# Fitting a nanobody to MhqR, step by step

Near the end of a helix in MhqR, a transcriptional regulator from Bacillus subtilis, sits a histidine that all three binding loops (CDRs) of the starting nanobody touched.

Target sequence: MTEKSLKLFIVLSRAYRSINDHMNKHIHKHGLNPTEFAVLELLYHKGDQPLQQIGDKILLASGSITYVVDKLEQKELLIRKASPTDRRVTFAQITEKGIGLLNDIFPDHAAEIDEMISVLSEEEVEMCTEMLKRVGLNAKQFHNK

Starting nanobody: EVQLVESGGGLVQPGGSLTLSCAASGSTISDYMMAWYRQAPGKKRELVAGINAGGTTFYADSVKGRFTISRDNAKNSVYLQMNSLRAEDTAVYYCAVIVYRGSPFSHWGQGTLVTVSS

The two are predicted to dock like this:
Amino acid sequence: MTEKSLKLFIVLSRAYRSINDHMNKHIHKHGLNPTEFAVLELLYHKGDQPLQQIGDKILLASGSITYVVDKLEQKELLIRKASPTDRRVTFAQITEKGIGLLNDIFPDHAAEIDEMISVLSEEEVEMCTEMLKRVGLNAKQFHNK
Amino acid sequence: EVQLVESGGGLVQPGGSLTLSCAASGSTISDYMMAWYRQAPGKKRELVAGINAGGTTFYADSVKGRFTISRDNAKNSVYLQMNSLRAEDTAVYYCAVIVYRGSPFSHWGQGTLVTVSS
Repeated sequence: MTEKSLKLFIVLSRAYRSINDHMNKHIHKHGLNPTEFAVLELLYHKGDQPLQQIGDKILLASGSITYVVDKLEQKELLIRKASPTDRRVTFAQITEKGIGLLNDIFPDHAAEIDEMISVLSEEEVEMCTEMLKRVGLNAKQFHNK
Repeated sequence: EVQLVESGGGLVQPGGSLTLSCAASGSTISDYMMAWYRQAPGKKRELVAGINAGGTTFYADSVKGRFTISRDNAKNSVYLQMNSLRAEDTAVYYCAVIVYRGSPFSHWGQGTLVTVSS
């Protein structure tokens, strides 16, 4: 079991890296780095977010969220605004330009992922998704210890 | 797991109005971005309108000013108000959940037909 578990971990890590490297190359063609894209993607789907929460929500390992937000604001893809209920809290809001950029990216983004995953049947994709979800949820509980 | 059922399609004259509804079941949609797509015969499915979890809306240029997307999270539903309809709006309209990382994957409804003809 230990040898099989280590093999699964290595294979999972390599598969993720290969897919992610390709997707990062795709993102870069649109003038964004992966962290900038992750911030825009969060705001696009979830709406306005307090700056202090963005790093955790996009799983930023290191670095300053302020620097990333500064870069995106310079590109006019988001704006800062003060919270209406607490002026000490600053929110990030995606702009119409940012929404338009993501609307250009996402159809190609989804198609690239689908092509890379297409070596699996629909049933295999469903099985793999459920197995990885179970492992991920279990691993998350170790973090809380 | 989430099921989406569209309704409200039909035959309408140019310049007329329709309201499409999308009822979701199996999961709440309040945390997800929702969208309307349409597909005319012989054409690719295209994005019409979206609304994110925070309520921000966006529209394809071809429908901007004429269509309004909205959501009612208490009813687990999404709506598309279509005004000033034109022949080129004729299509099957689909409701969708748009995937975000760490969220459930996207699902499509079965669609509802809108025909704009005199």

That histidine is His45; numbering runs sequentially along each chain, without an antibody scheme. Every structure and binding outcome here was computed rather than measured. Each step mutated the best design so far and was compared with it.

## 1. Ser103 to Asn

The nanobody's Ser103, in CDR3, had no lasting contact with MhqR. With Asn there, the design ranked about the same and was set aside. Asn found no steady partner either.

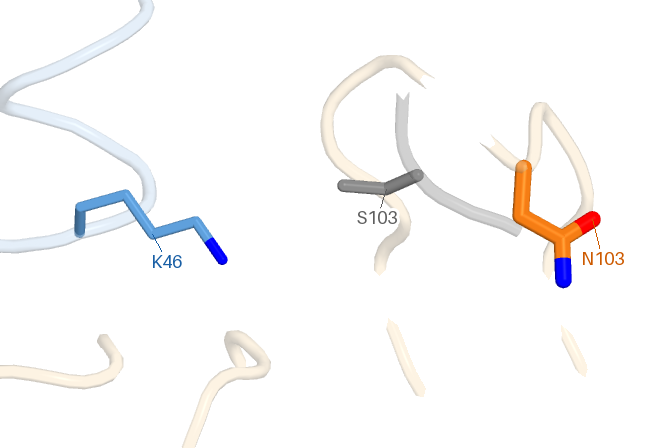
Ser103 to Asn, with the old side chain gray, the new one orange and target Lys46 blue. Each close-up shows one of several predicted models, with close polar atoms joined by dashes; the description keeps to bonds found in a majority of the models.

## 2. Asn52 to Tyr

Asn52 in CDR2 hydrogen-bonded to the backbone of target Leu43 and Tyr44 and rested against Tyr44 and His45. The Tyr variant was a far poorer predicted binder and was dropped. The model could not place it reliably, perhaps because a bulky ring cannot reproduce the short amide's close approach to the backbone.

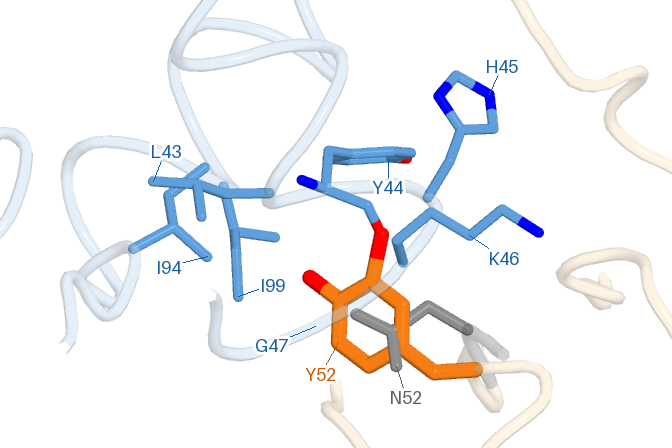
Asn52 to Tyr, with target Leu43, Tyr44 and His45.

## 3. Tyr100 to Leu

Tyr100 in CDR3 lay against target Glu41, Leu42, His45 and Lys46. Leu came out ahead in the prediction and was carried forward. It only grazed His45, but the neighboring nanobody Arg101 gained packing with target Phe37 and Phe106 and a hydrogen bond to His109. The smaller residue may have let the loop settle differently.

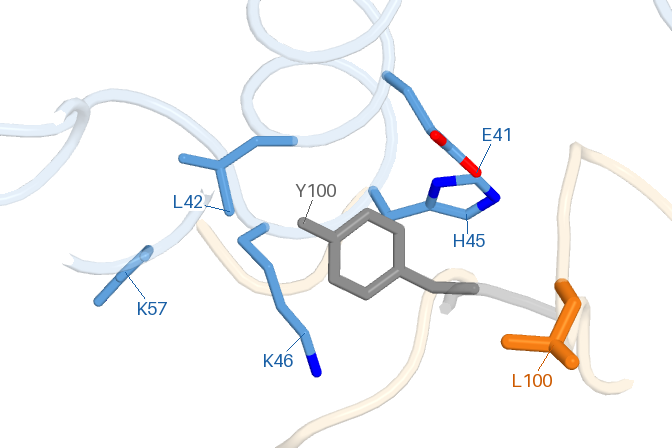
Tyr100 to Leu, with target Glu41, Leu42, His45 and Lys46.

## 4. Gly102 to Arg

Gly102 in CDR3 made a backbone hydrogen bond to target His45. Arg ranked far worse, so Gly stayed. Although Arg formed a salt bridge with target Glu41 and further hydrogen bonds, the pose shifted, and the nanobody's Met33 and Arg101 lost packing. The original fit probably left no room for so large a side chain.

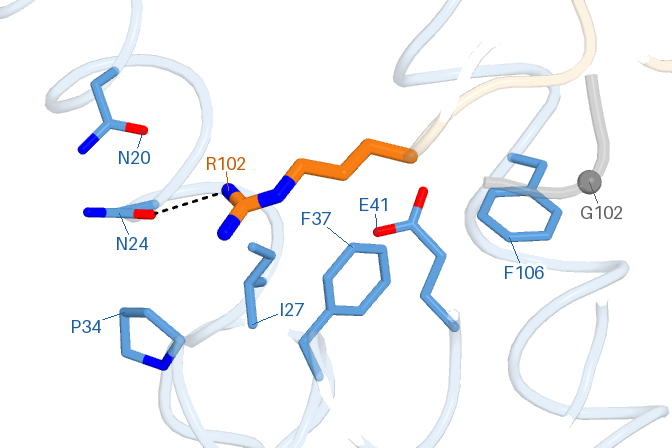
Gly102 to Arg, with the old binder overlaid on the new pose near target Asn24, Phe37 and Glu41.

## 5. Ile98 to Arg, Leu100 to Tyr, Ser103 to Asn

In CDR3, Ile98 and Leu100 brushed target His45, and Ser103 brushed Ala110. Mutating all three left the ranking essentially level, and the combination was not kept. Arg98 hydrogen-bonded to target Tyr44 and Tyr100 recovered its packing, but Arg101 stopped packing against target Phe37 and Glu41. Gains and losses may have canceled.

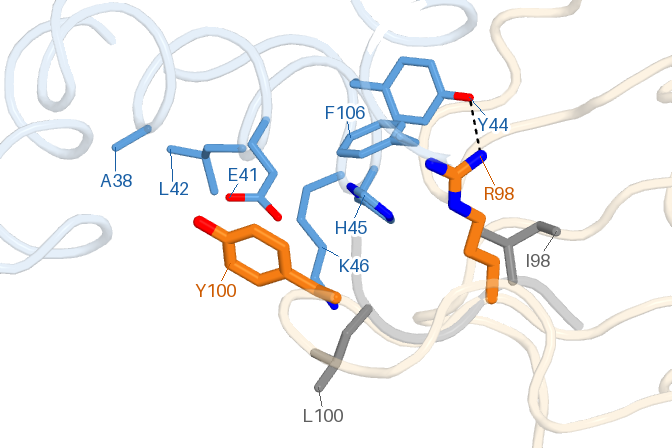
Leu100 to Tyr and Ile98 to Arg, with target Glu41, Tyr44, His45 and Phe106.

## 6. Ser103 to Asn

Ser103, lightly touching target Ala110, was changed alone, now alongside Leu100. Predicted binding hardly moved, and Ser stayed. Asn merely skimmed target Phe106 and Ala110.

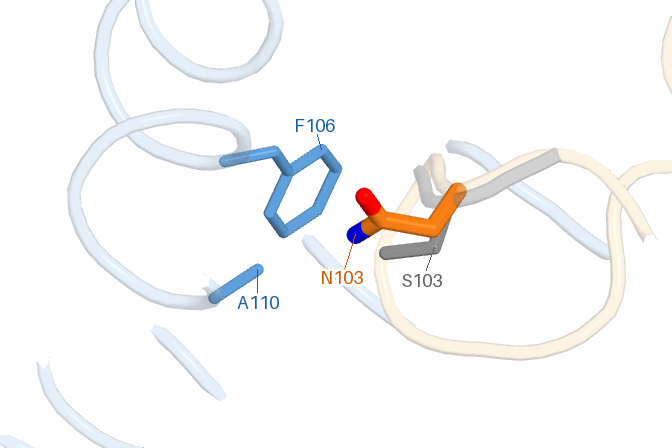
Ser103 to Asn, with target Phe106 and Ala110.

## 7. Ser103 to Glu

The same serine beside target Ala110 became a negatively charged Glu. This design came out slightly behind in the prediction and was discarded. Glu made equally faint contact, while nanobody Met33, Phe58 and Arg101 each lost some packing, which may explain the dip.

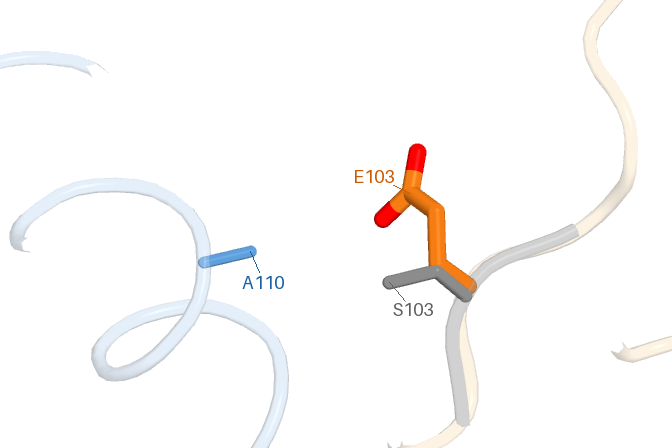
Ser103 to Glu, with target Ala110.

## 8. Arg101 to Tyr

Arg101 in CDR3 formed a salt bridge with target Glu41, hydrogen-bonded to His109 and leaned on Phe37 and Phe106. By the model, the Tyr variant was less likely to bind, so Arg remained. Tyr kept those neighbors and reached target Ile113, but a neutral ring cannot make a salt bridge. That loss, along with lost CDR2 contacts, plausibly outweighed the added packing.

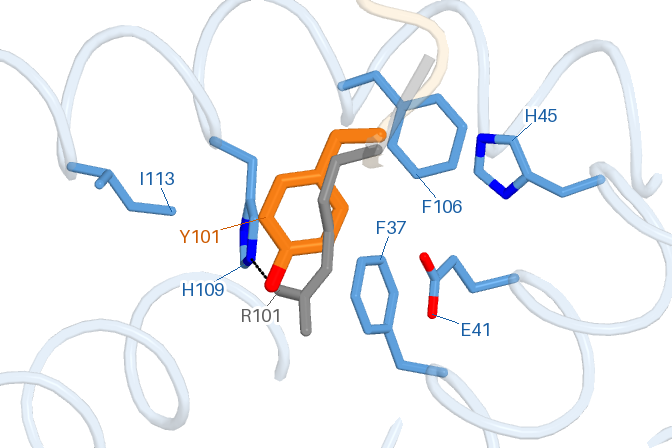
Arg101 to Tyr, with target Phe37, Glu41, Phe106 and His109.

## 9. Leu100 to Tyr, Ser103 to Asn, Pro104 to Gly

Leu100 and Ser103 just reached target His45 and Ala110, respectively, while Pro104, also in CDR3, had no stable partner. The triple mutant was a better predicted binder and became the best design so far.

Tyr100 again covered target Glu41, Leu42, His45 and Lys46. The nanobody's Asn103 now hydrogen-bonded to target His109 and paired backbone to backbone with Ala110, while Gly104 grazed target Phe106. Trading rigid proline for flexible glycine may have let Asn make bonds it had missed before, but Gly104 was never tested alone, so the credit belongs to the combination.

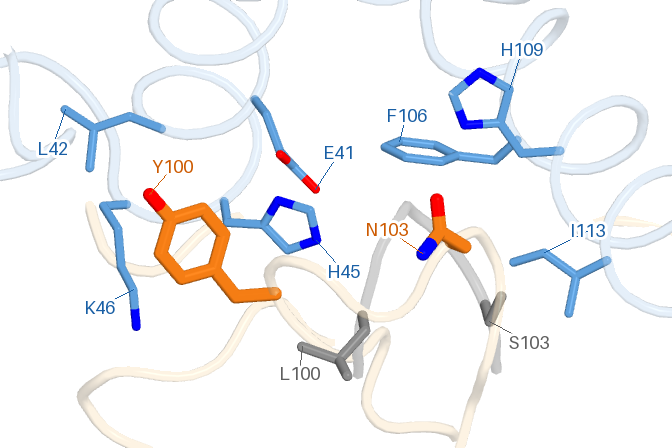
Leu100 to Tyr and Ser103 to Asn, with target Glu41, His45 and His109.

## 10. Asp31 to Tyr

Asp31 in CDR1 held target Lys46 through a backbone hydrogen bond. Tyr ranked about equally and was not adopted. The bond survived, presumably because it did not depend on the side chain.

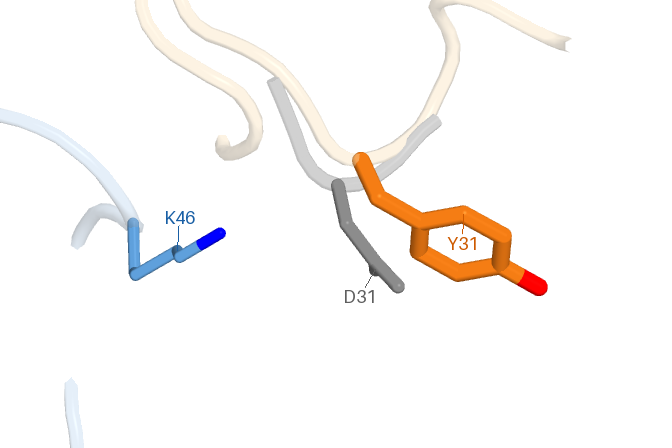
Asp31 to Tyr, with target Lys46.

## 11. Met33 to Ala

Met33 in CDR1 sat against target Tyr44 and His45. Trimming it to Ala made little difference to the prediction, and Met was retained. Ala still touched His45, and nanobody Ile98 now packed against target Tyr44, possibly compensating.

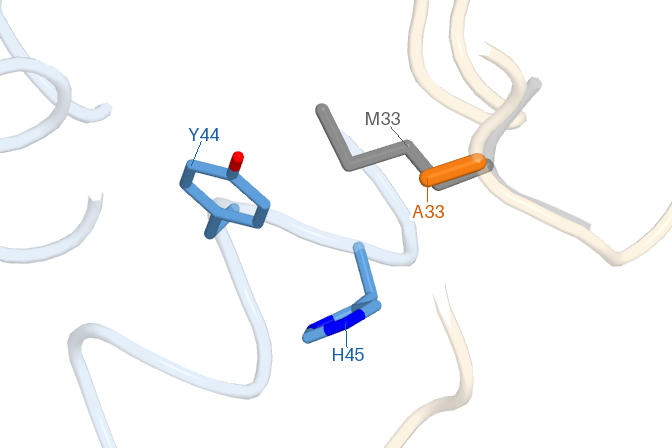
Met33 to Ala, with target Tyr44 and His45.

## 12. Met33 to Leu, Tyr100 to Ser, Asn103 to Ser

The nanobody's Met33 and Tyr100 packed around target His45, and its Asn103 bonded to target His109 and Ala110. Together, the replacements fell far behind in the prediction and were dropped. Leu33 preserved Met's contacts, but Ser100 had no steady partner and Ser103 lost the hydrogen bonds, suggesting that the damage lay in CDR3.

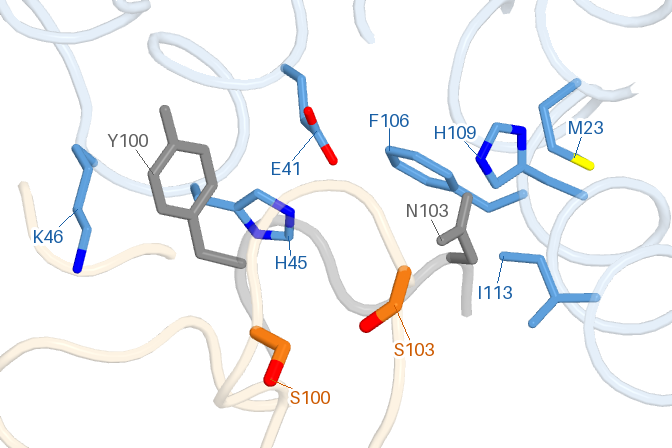
Asn103 to Ser and Tyr100 to Ser, with target Glu41, His45 and His109.

## 13. Tyr100 to Ser

Tyr100, spanning target Glu41, Leu42, His45 and Lys46, was now mutated alone. The design ranked far worse, and Tyr stayed. Ser scarcely reached His45, and the salt bridge from nanobody Lys64 to target Glu96 disappeared. Since Leu had done well with little contact in an earlier loop, lost packing may be only part of the reason: a large hydrophobic residue here might also support the loop's shape.

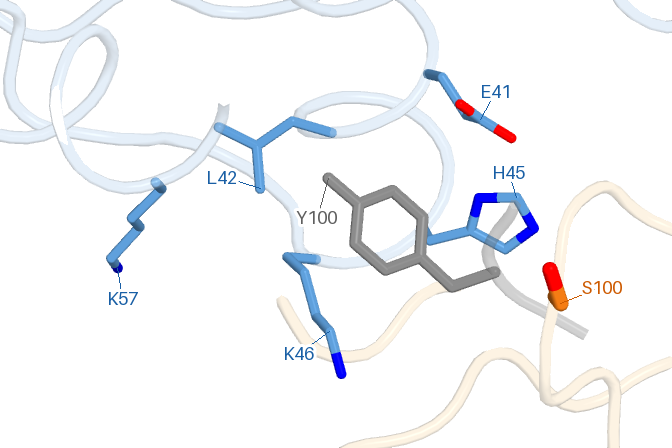
Tyr100 to Ser, with target Glu41, Leu42, His45 and Lys46.

## 14. Val99 to Ala

Val99 in CDR3 made glancing contact with target His45. The model found the Ala variant about as likely to bind, and Val was kept. Ala touched His45 just as lightly, suggesting this side chain contributed little.

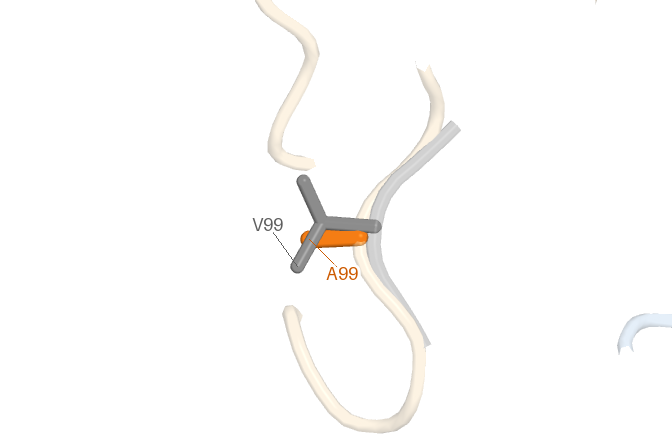
Val99 to Ala, with no target residue near enough to draw.

## 15. Ile98 to Arg

Ile98 lay at the edge of contact with target Tyr44 and His45. Arg ranked slightly better and was kept. It hydrogen-bonded to Tyr44, which isoleucine's hydrocarbon side chain cannot do, and that probably supplied the small gain.

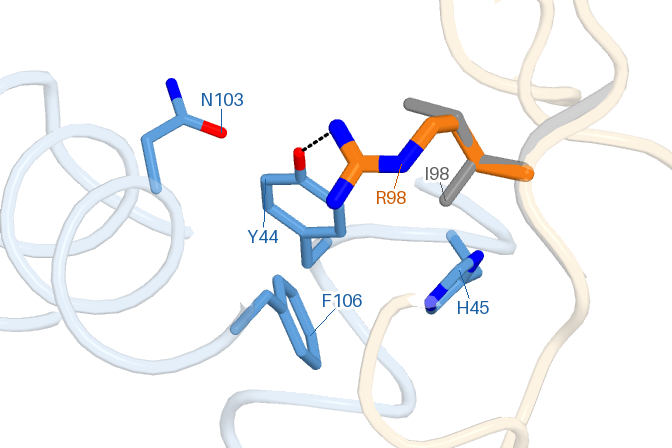
Ile98 to Arg, with target Tyr44, His45 and Phe106.

## What MhqR wants from a binder

The best design overall came from step 15: EVQLVESGGGLVQPGGSLTLSCAASGSTISDYMMAWYRQAPGKKRELVAGINAGGTTFYADSVKGRFTISRDNAKNSVYLQMNSLRAEDTAVYYCAVRVYRGNGFSHWGQGTLVTVSS

It carried Ile98 to Arg, Ser103 to Asn and Pro104 to Gly, with Tyr100 restored. It ranked far better than the start, with a confidently predicted interface.

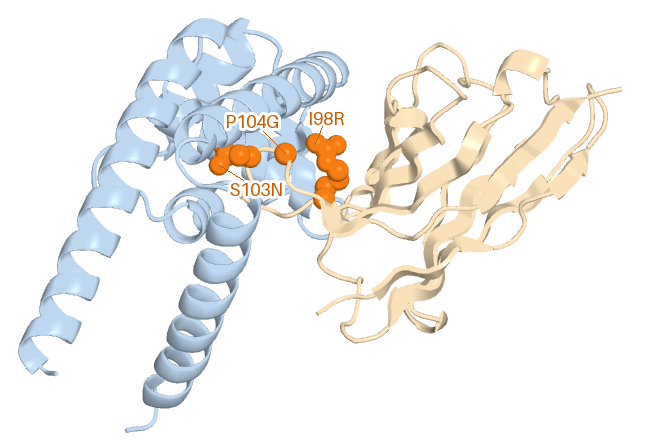
The final complex, with MhqR pale blue, the nanobody pale orange and side chains that differ from the start as orange spheres.

The predictions favor a binder that surrounds target Tyr44 and His45. On the nanobody, that means a compact Asn52 to bond with the target backbone, aromatic Phe58 for packing, and, more modestly, Arg98 as a hydrogen-bond partner. They also favor a large residue at 100 (Leu in the starting loop, Tyr in the final one), positively charged Arg101 near target Glu41, and Asn103, accompanied by Tyr100 and Gly104, to reach target His109 and Ala110.

Nanobody positions 31, 33 and 99 tolerated the single mutations tried. The predictions argue against bulk at 52 or 102, Ser at 100, Tyr at 101 and, mildly, Glu at 103.